Target, anthranilate synthase component 2: MLLMIDNYDSFTYNLVQYFGELKAEVKVVRNDELSVEQIEALAPERIVLSPGPCTPNEAGVSLAVIERFAGKLPLLGVCLGHQSIGQAFGGEVVRARQVMHGKTSPIHHKDLGVFAGLANPLTVTRYHSLVVKRESLPECLEVTAWTQHADGSLDEIMGVRHKTLNVEGVQFHPESILTEQGHELLANFLRQQGGVRGEGN

Starting design, a 74-residue minibinder: DEERKRRAEREYKAMFQYFKNYAEYNYPKPKSKEERKRKARTALKFMLEFAELFNLDEDEVEERIEDYKRRFIN

This is the structural model for those sequences.
């Protein structure tokens, strides 16, 4: 069973539908509905942290879930969930250089994790005003996707993963019809097993 | 095709709710009334372009767009 932590987001239903189309058994729990101990009692195989408003500090149990389950099962954070993963490992969530409300961007990626085998660059849909500050990214996390300035240098982080654990985040919305290969990206997540990444991944 | 249109309709509803919540909470707070209206107009433009791209129901789209204008632009 895949447990979706819903951060009271308008897009959570679409994300659930994408996982359902991939034949995942999805259970949805609001970020203030269950304690971390009650979530552990559900014995989920994997957890997804949904998009949502505000900052990780207002995302209910999201930060505590990351702390408890990182290294125990696969975790994916989407938008606010991605920011929560960044923050939980010591990164700083700050205002984006350019606020994105309903725009698509090309992103570049390292062909790692959820990006394995996807087009590069990849067109994605963005609905966010906050990002994980590039210079604050803790050593245990690595950048897996980014936007570029006109000169080709990294602008903003669009994806991260833990260097050794099955913990990943994406800043954009894979559940958007305007995001290329959203189903394939989520299928890559569904192939992850356990909390520690296998060698060669 | 018909499935692609259904997915677009679901996303349009989610997008519309997202932009209502964004405008309502005003986070991060815009620095002026003009900035707030400019952000709302940008959101409106995207919603209209999305609806046109997927040939969504014009009557339903118009009703939602007018509601958004009334709340956040006018």
């Amino acid at each position: 069973m895949l447990l979706m932590i819903d951060n009271y987001d308008s897009f959570t239903y679409n994300l659930v539908q994408y996982f359902g189309e991939l034949k995942a058994e999805v259970k949805v729990v609001r970020n203030d509905e269950l304690s971390v101990e009650q979530i552990e009692a559900l014995a989920p195989e994997r957890i997804v942290l949904s998009p949502g408003p505000c900052t990780p500090n207002e995302a209910g149990v999201s930060l505590a879930v990351i702390e408890r389950f990182a290294g125990k099962l696969p975790l994916l954070g989407v938008c606010l969930g991605h920011q929560s993963i960044g923050q939980a490992f010591g990164g700083e969530v700050v205002r984006a250089r350019q606020v994105m409300h309903g725009k698509t961007s090309p992103i570049h990626h390292k062909d790692l994790g959820v990006f394995a085998g996807l087009a590069n660059p990849l067109t994605v849909t963005r609905y966010h005003s906050l990002v994980v500050k590039r210079e604050s990214l803790p050593e245990c996390l690595e950048v897996t996707a980014w936007t570029q300035h006109a000169d080709g240098s990294l602008d903003e982080i669009m994806g991260v993963r833990h260097k050794t654990l099955n913990v990943e985040g994406v800043q954009f919305h894979p559940e958007s019809i305007l995001t290329e290969q959203g189903h394939e990206l989520l299928a890559n997540f569904l192939r992850q097993q356990g909390g520690v990444r296998g060698e060669g991944n | 095709d018909e499935e692609r249109k259904r997915r677009a309709e679901r996303e349009y509803k989610a997008m519309f709710q997202y932009f209502k919540n964004y405008a309502e909470y005003n986070y991060p707070k815009p620095k002026s009334k003009e900035e707030r209206k400019r952000k709302a107009r940008t959101a409106l433009k995207f919603m209209l372009e999305f609806a046109e791209l997927f040939n969504l129901d014009e009557d339903e789209v118009e009703e939602r767009i007018e509601d958004y204008k009334r709340r956040f632009i006018n």

The site comprised the target's S10, F11 and nearby helix, the loops around T55, H101 and S176–L178, and strand residues including R95, Y127 and L130. The binder faced it with its first two helices and the loop between them. Each variant carried one substitution in the incumbent, the best design up to that point. All structures and binding outcomes were computed, and none was checked by experiment.

## M15→D

Next to the incumbent, the M15→D variant was predicted to bind far worse. In the binder's first helix, M15 had rested against target F11; with aspartate, no reliable binding pose emerged. A charged group was probably poorly suited to this aromatic surface. Methionine was retained.

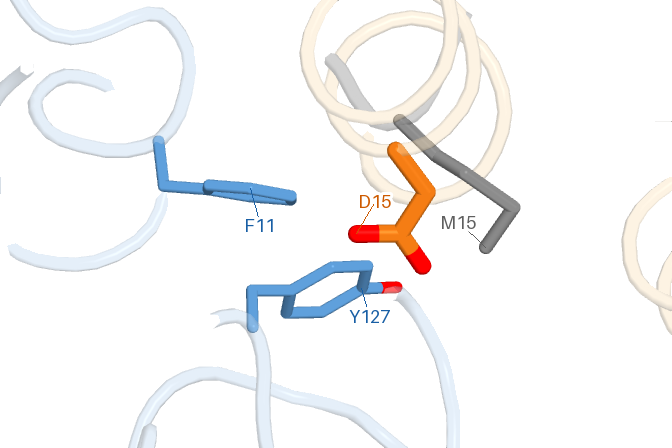
M15→D laid onto the earlier design's pose, with the old side chain in gray, the new one in orange, and target F11 and Y127 in blue. In every panel, a dashed line is a polar contact in that particular model; a bond that most other predictions lack is treated as absent in the text.

## A14→R

The computed verdict on A14→R was strongly detrimental. The first-helix alanine had fitted against target S10 and F11, its backbone hydrogen-bonded to S10. The variant could not be placed with confidence, which suggested that this close approach left little room for a long, charged side chain. Alanine stayed.

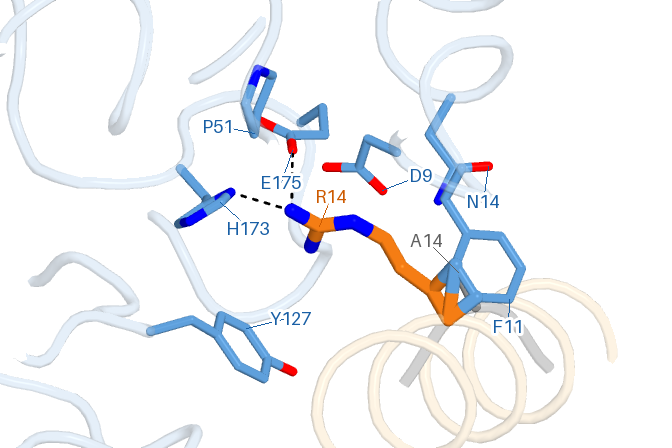
A14→R near target F11, N14, Y127 and E175.

## Y22→F

For the Y22→F variant, predicted affinity stayed about level with the incumbent's. Either ring at this first-helix position lay against target H101, so the tyrosine hydroxyl appeared to contribute little in this background. The substitution was not adopted.

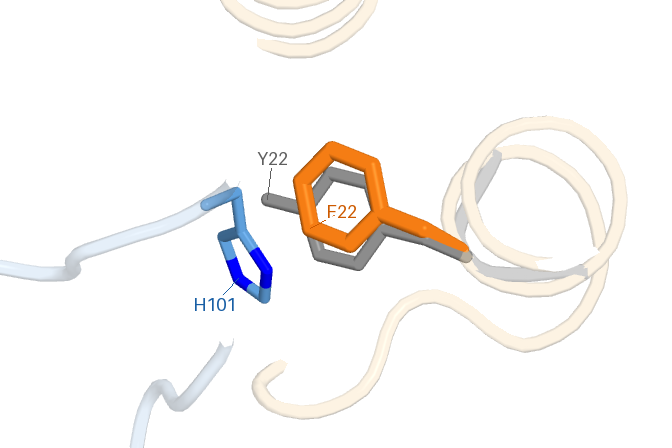
Y22→F beside target H101.

## P28→E

In the prediction, P28→E seemed neutral for binding. Proline in the binder's connecting loop had touched target R95, whereas glutamate met target S129. The added negative charge formed no salt bridge with the arginine, and proline was kept.

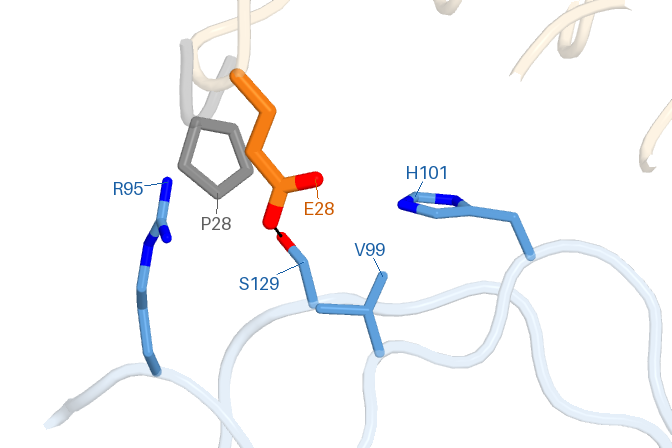
P28→E with target R95, V99, H101 and S129.

## P28→I

With P28→I applied, binding was expected to persist essentially unchanged. Isoleucine also traded target R95 for S129. Similar results with a charged and a hydrophobic replacement suggested a tolerant loop position, and the starting design remained the incumbent.

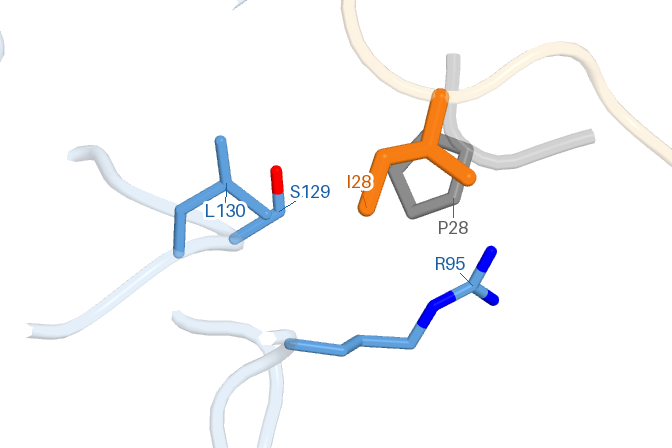
P28→I with target R95, S129 and L130.

## K39→D

Modelled affinity after K39→D stood above that of the incumbent. Lysine in the second helix had made no persistent target contact, but aspartate lay against target H101. Binder Y22 also gained a hydrogen bond to H101, and binder R10 reached target Y13. A short acidic side chain may have suited the histidine's surroundings better than a long basic one. D39 was carried forward.

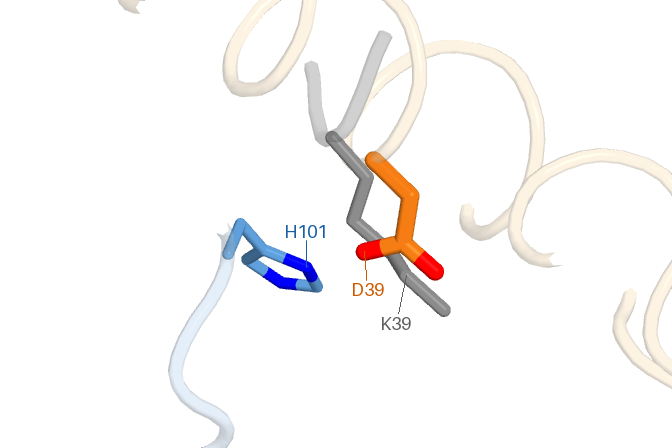
K39→D beside target H101.

## E11→N

Compared with the new incumbent, the E11→N variant was predicted to bind far worse. From the first helix, E11 had nestled against target S176 and hydrogen-bonded to it and to the backbone of target I177. Asparagine yielded no dependable pose. Although polar, it was shorter and uncharged, and probably could not reproduce those bonds. Glutamate was kept.

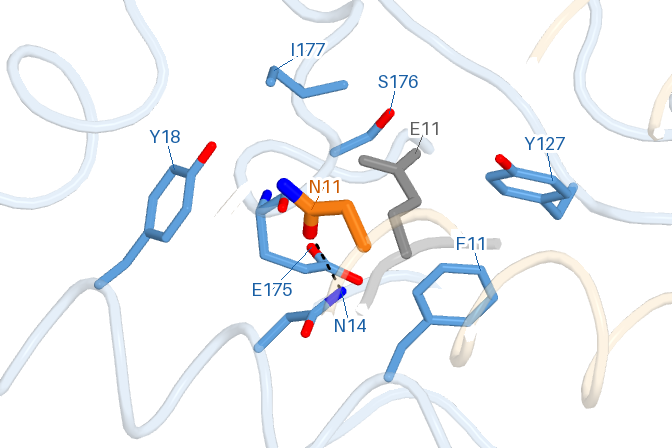
E11→N near target N14, E175, S176 and I177.

## R64→A

R64→A was computed to be inconsequential for binding. Neither residue at this third-helix position engaged the target consistently, as befitted a site outside the interface. The incumbent was unchanged.

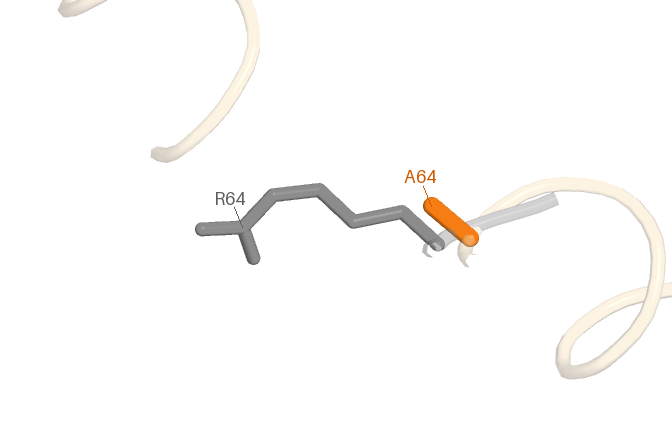
R64→A, with no target residue near enough to be drawn.

## F46→I

For F46→I, expected affinity remained roughly level. The second-helix phenylalanine had covered target G102, Y127 and L178; isoleucine reached only G102. Binder M15 and F19 lost their packing against target F11 and Y127, respectively, and binder Y18 lost its hydrogen bond to the Y127 backbone. The contacts did not explain why these losses cost so little. F46 was retained.

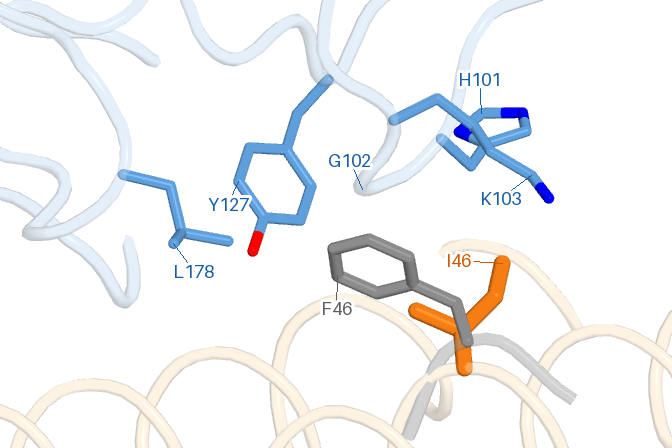
F46→I with target G102, Y127 and L178.

## Y27→T

Y27→T appeared to make little difference to predicted binding. The loop tyrosine had leaned on target T55, while the smaller threonine had no lasting target partner. Neighbouring binder P28 gained contact with target L130, possibly offsetting the loss. The substitution was set aside.

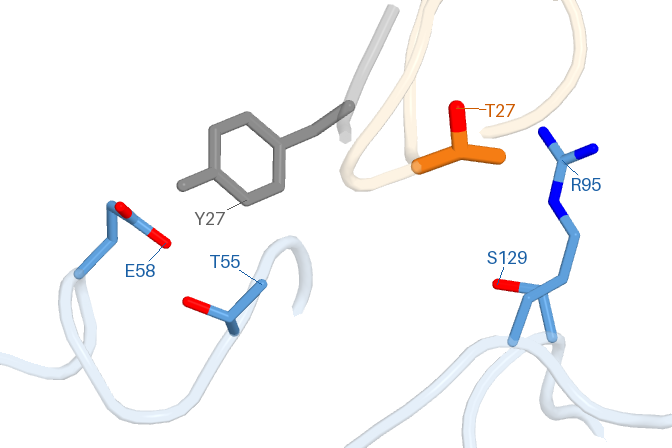
Y27→T near target T55, E58, R95 and S129.

## E11→L

When E11→L was applied, binding was expected to weaken sharply. The hydrogen-bonded arrangement at target S176 and I177 gave way to a complex too uncertain to interpret. Leucine offered comparable bulk but no side-chain acceptor, so filling the space was apparently insufficient. E11 stayed.

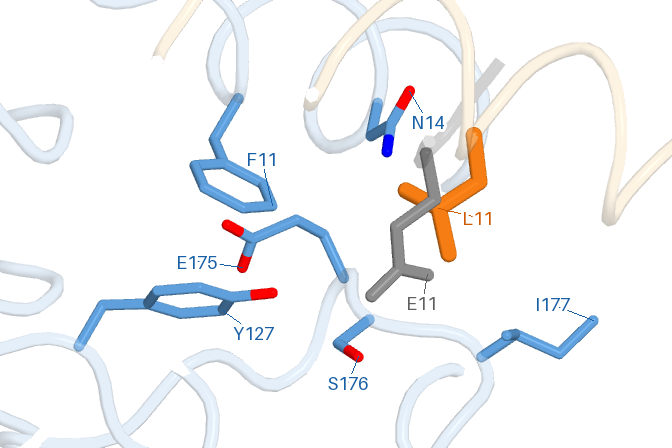
E11→L near target F11, Y127, S176 and I177.

## K29→Y

Predicted affinity after K29→Y stood far above the incumbent's. The loop lysine had lacked a stable target contact, whereas tyrosine settled against target R95, S129 and L130. Nearby, binder Y27 gained target P53, and binder P28 gained target C54 and L130. Binder R10 lost target Y13, and binder A14 lost its backbone hydrogen bond to target S10.

An aromatic ring can lie along arginine and leucine side chains, and this one also removed a positive charge near R95. Together, these effects may have seated the whole loop more closely. Y29 was carried forward with D39.

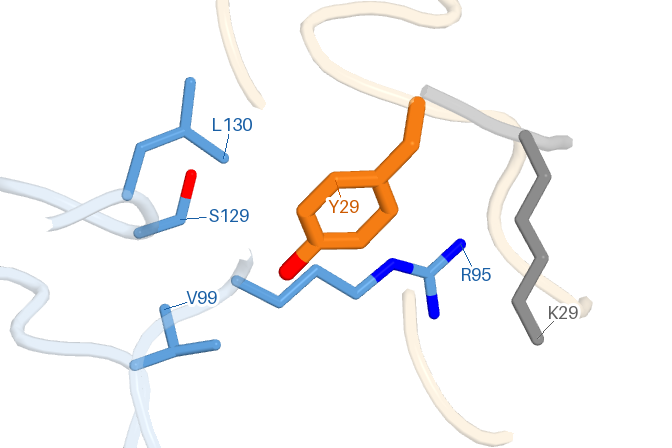
K29→Y with target R95, V99, S129 and L130.

## Y22→W

Next to this incumbent, the Y22→W variant was predicted to bind worse. Tryptophan preserved the packing and hydrogen bond with target H101 but touched target V99 in place of S129. Binder Y18 gained a hydrogen bond to H101 and binder E35 a salt bridge with target R95, while binder D39 lost its H101 contact. The larger ring may have disturbed the fit around the histidine by more than the new bonds repaid. Y22 was retained.

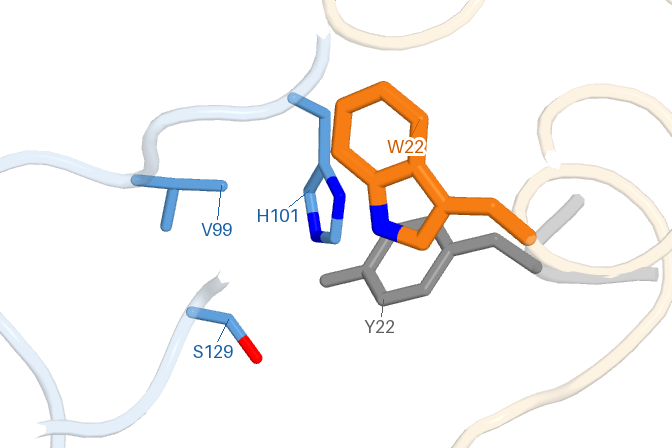
Y22→W beside target V99, H101 and S129.

## E11→T

The computed effect of E11→T was severely detrimental. Threonine only grazed target N14 and I177, without glutamate's hydrogen bonds to S176 and the I177 backbone. Binder Y22 also lost its hydrogen bond to target H101. A hydroxyl on so short a side chain seemingly could not stand in for the carboxylate, and the variant was dropped.

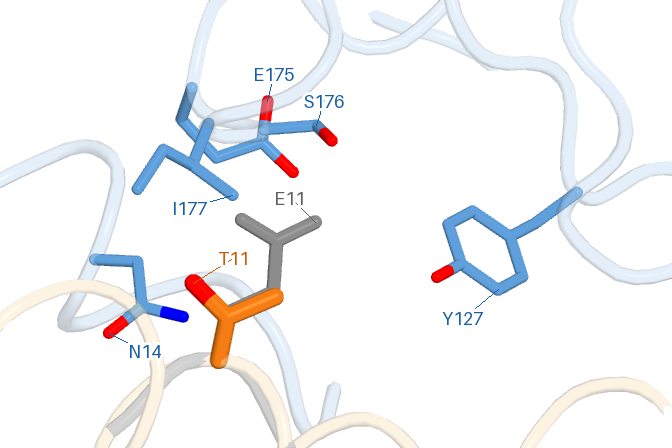
E11→T near target N14, S176 and I177.

## E3→T

For the E3→T variant, modelled affinity held about level. Near the start of the first helix, E3 had sat close to the similarly charged target E21; threonine made no sustained contact. Any repulsion relieved was probably weak at this edge of the site. The incumbent stood.

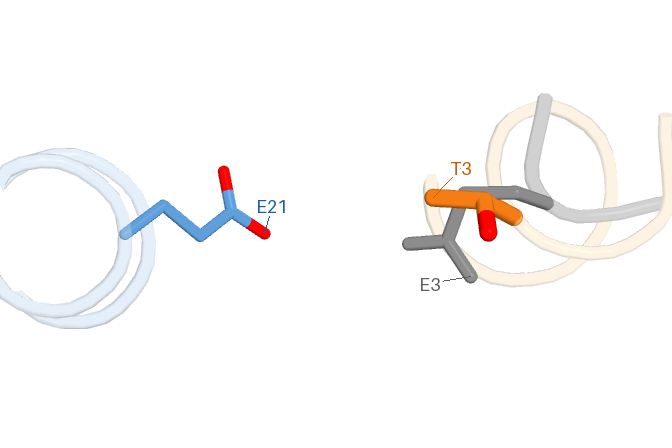
E3→T near target E21.

## E11→G

In the prediction, E11→G seemed to hurt binding greatly. Glycine removed the side chain that had bonded to target S176 and I177, and no trustworthy pose was found. It might also have loosened the helix, but loss of the carboxylate was the feature shared with the earlier replacements. Glutamate remained.

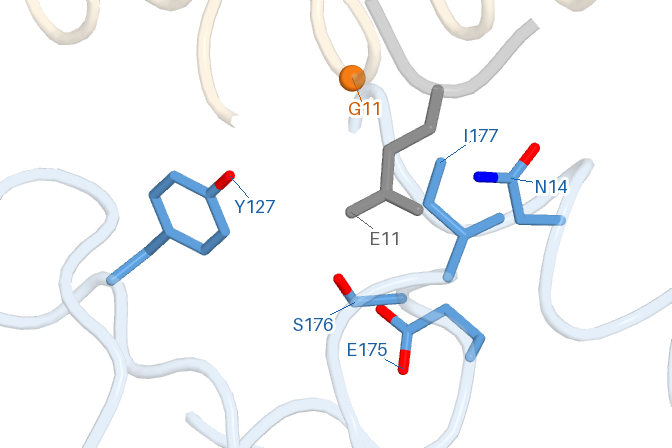
E11→G near target E175, S176 and I177.

## Y27→F

With Y27→F, binding was expected to remain much the same. Phenylalanine kept the loop's packing against target P53 and C54, and binder A14 regained its backbone hydrogen bond to target S10. The hydroxyl appeared dispensable, but the substitution was not carried forward.

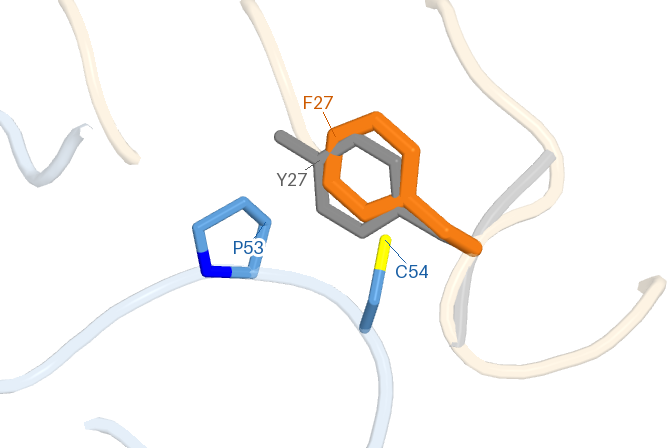
Y27→F beside target P53 and C54.

## E11→W

Computed affinity after E11→W stood far below the incumbent's. Tryptophan spread across target F11, N14, Y127, E175, S176 and I177 but lacked glutamate's hydrogen bonds. Binder R10 gained target Q17, while binder A14 and M15 lost their packing against target S10 and F11, respectively, and binder Y18 lost its bond to the target Y127 backbone. Broader contact apparently could not replace specific polar bonds, and the variant was discarded.

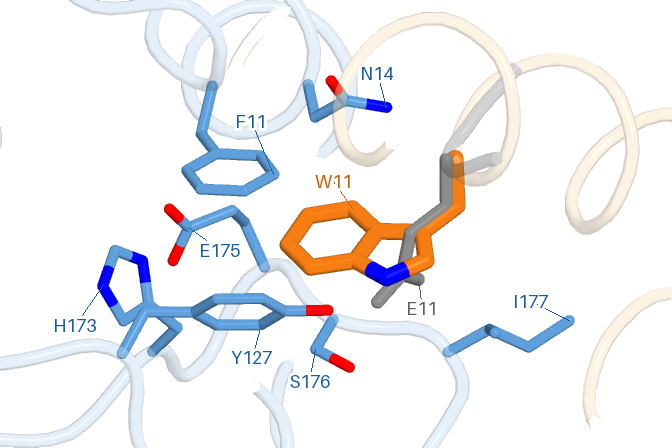
E11→W with target F11, N14, Y127, S176 and I177.

## Final design

The best design combined K39→D and K29→Y and was predicted to bind far better than the start, with a confidently modelled interface.

Final sequence: DEERKRRAEREYKAMFQYFKNYAEYNYPYPKSKEERKRDARTALKFMLEFAELFNLDEDEVEERIEDYKRRFIN

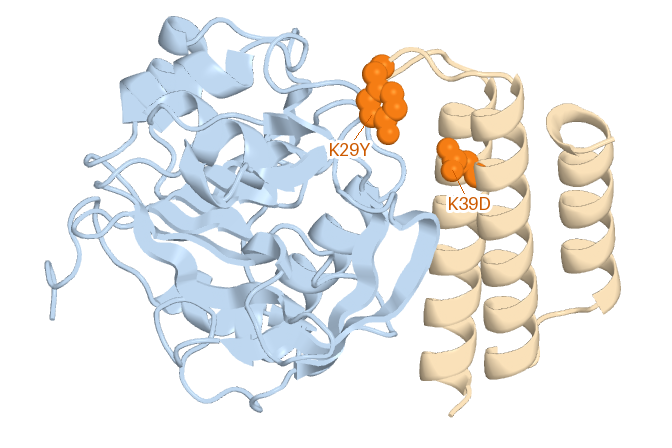
The final complex, with the target in pale blue, the binder in pale orange, and binder D39 and Y29 as orange spheres.

## What the target favored

The predictions favored glutamate at binder position 11, hydrogen-bonded to target S176 and the I177 backbone; asparagine, leucine, threonine, glycine and tryptophan all fared far worse. Beside target F11, they favored a small residue at binder position 14 and a hydrophobic one at 15, although only one charged alternative was tried at each. The gains came from positions that had not engaged the target: aspartate at 39 against target H101 and, especially, tyrosine at 29 against target R95, S129 and L130.

Binder Y18 and F19 supplied aromatic packing around target Y127, as did binder F50 and F54 over target I177 and L178, but their importance was untested. Binder positions 3, 27, 28, 46 and 64 tolerated the substitutions tried. At binder position 22, a single ring appeared sufficient against target H101. The predictions argued against enlarging that ring to tryptophan, placing arginine at 14 or aspartate at 15, and giving up the glutamate at 11.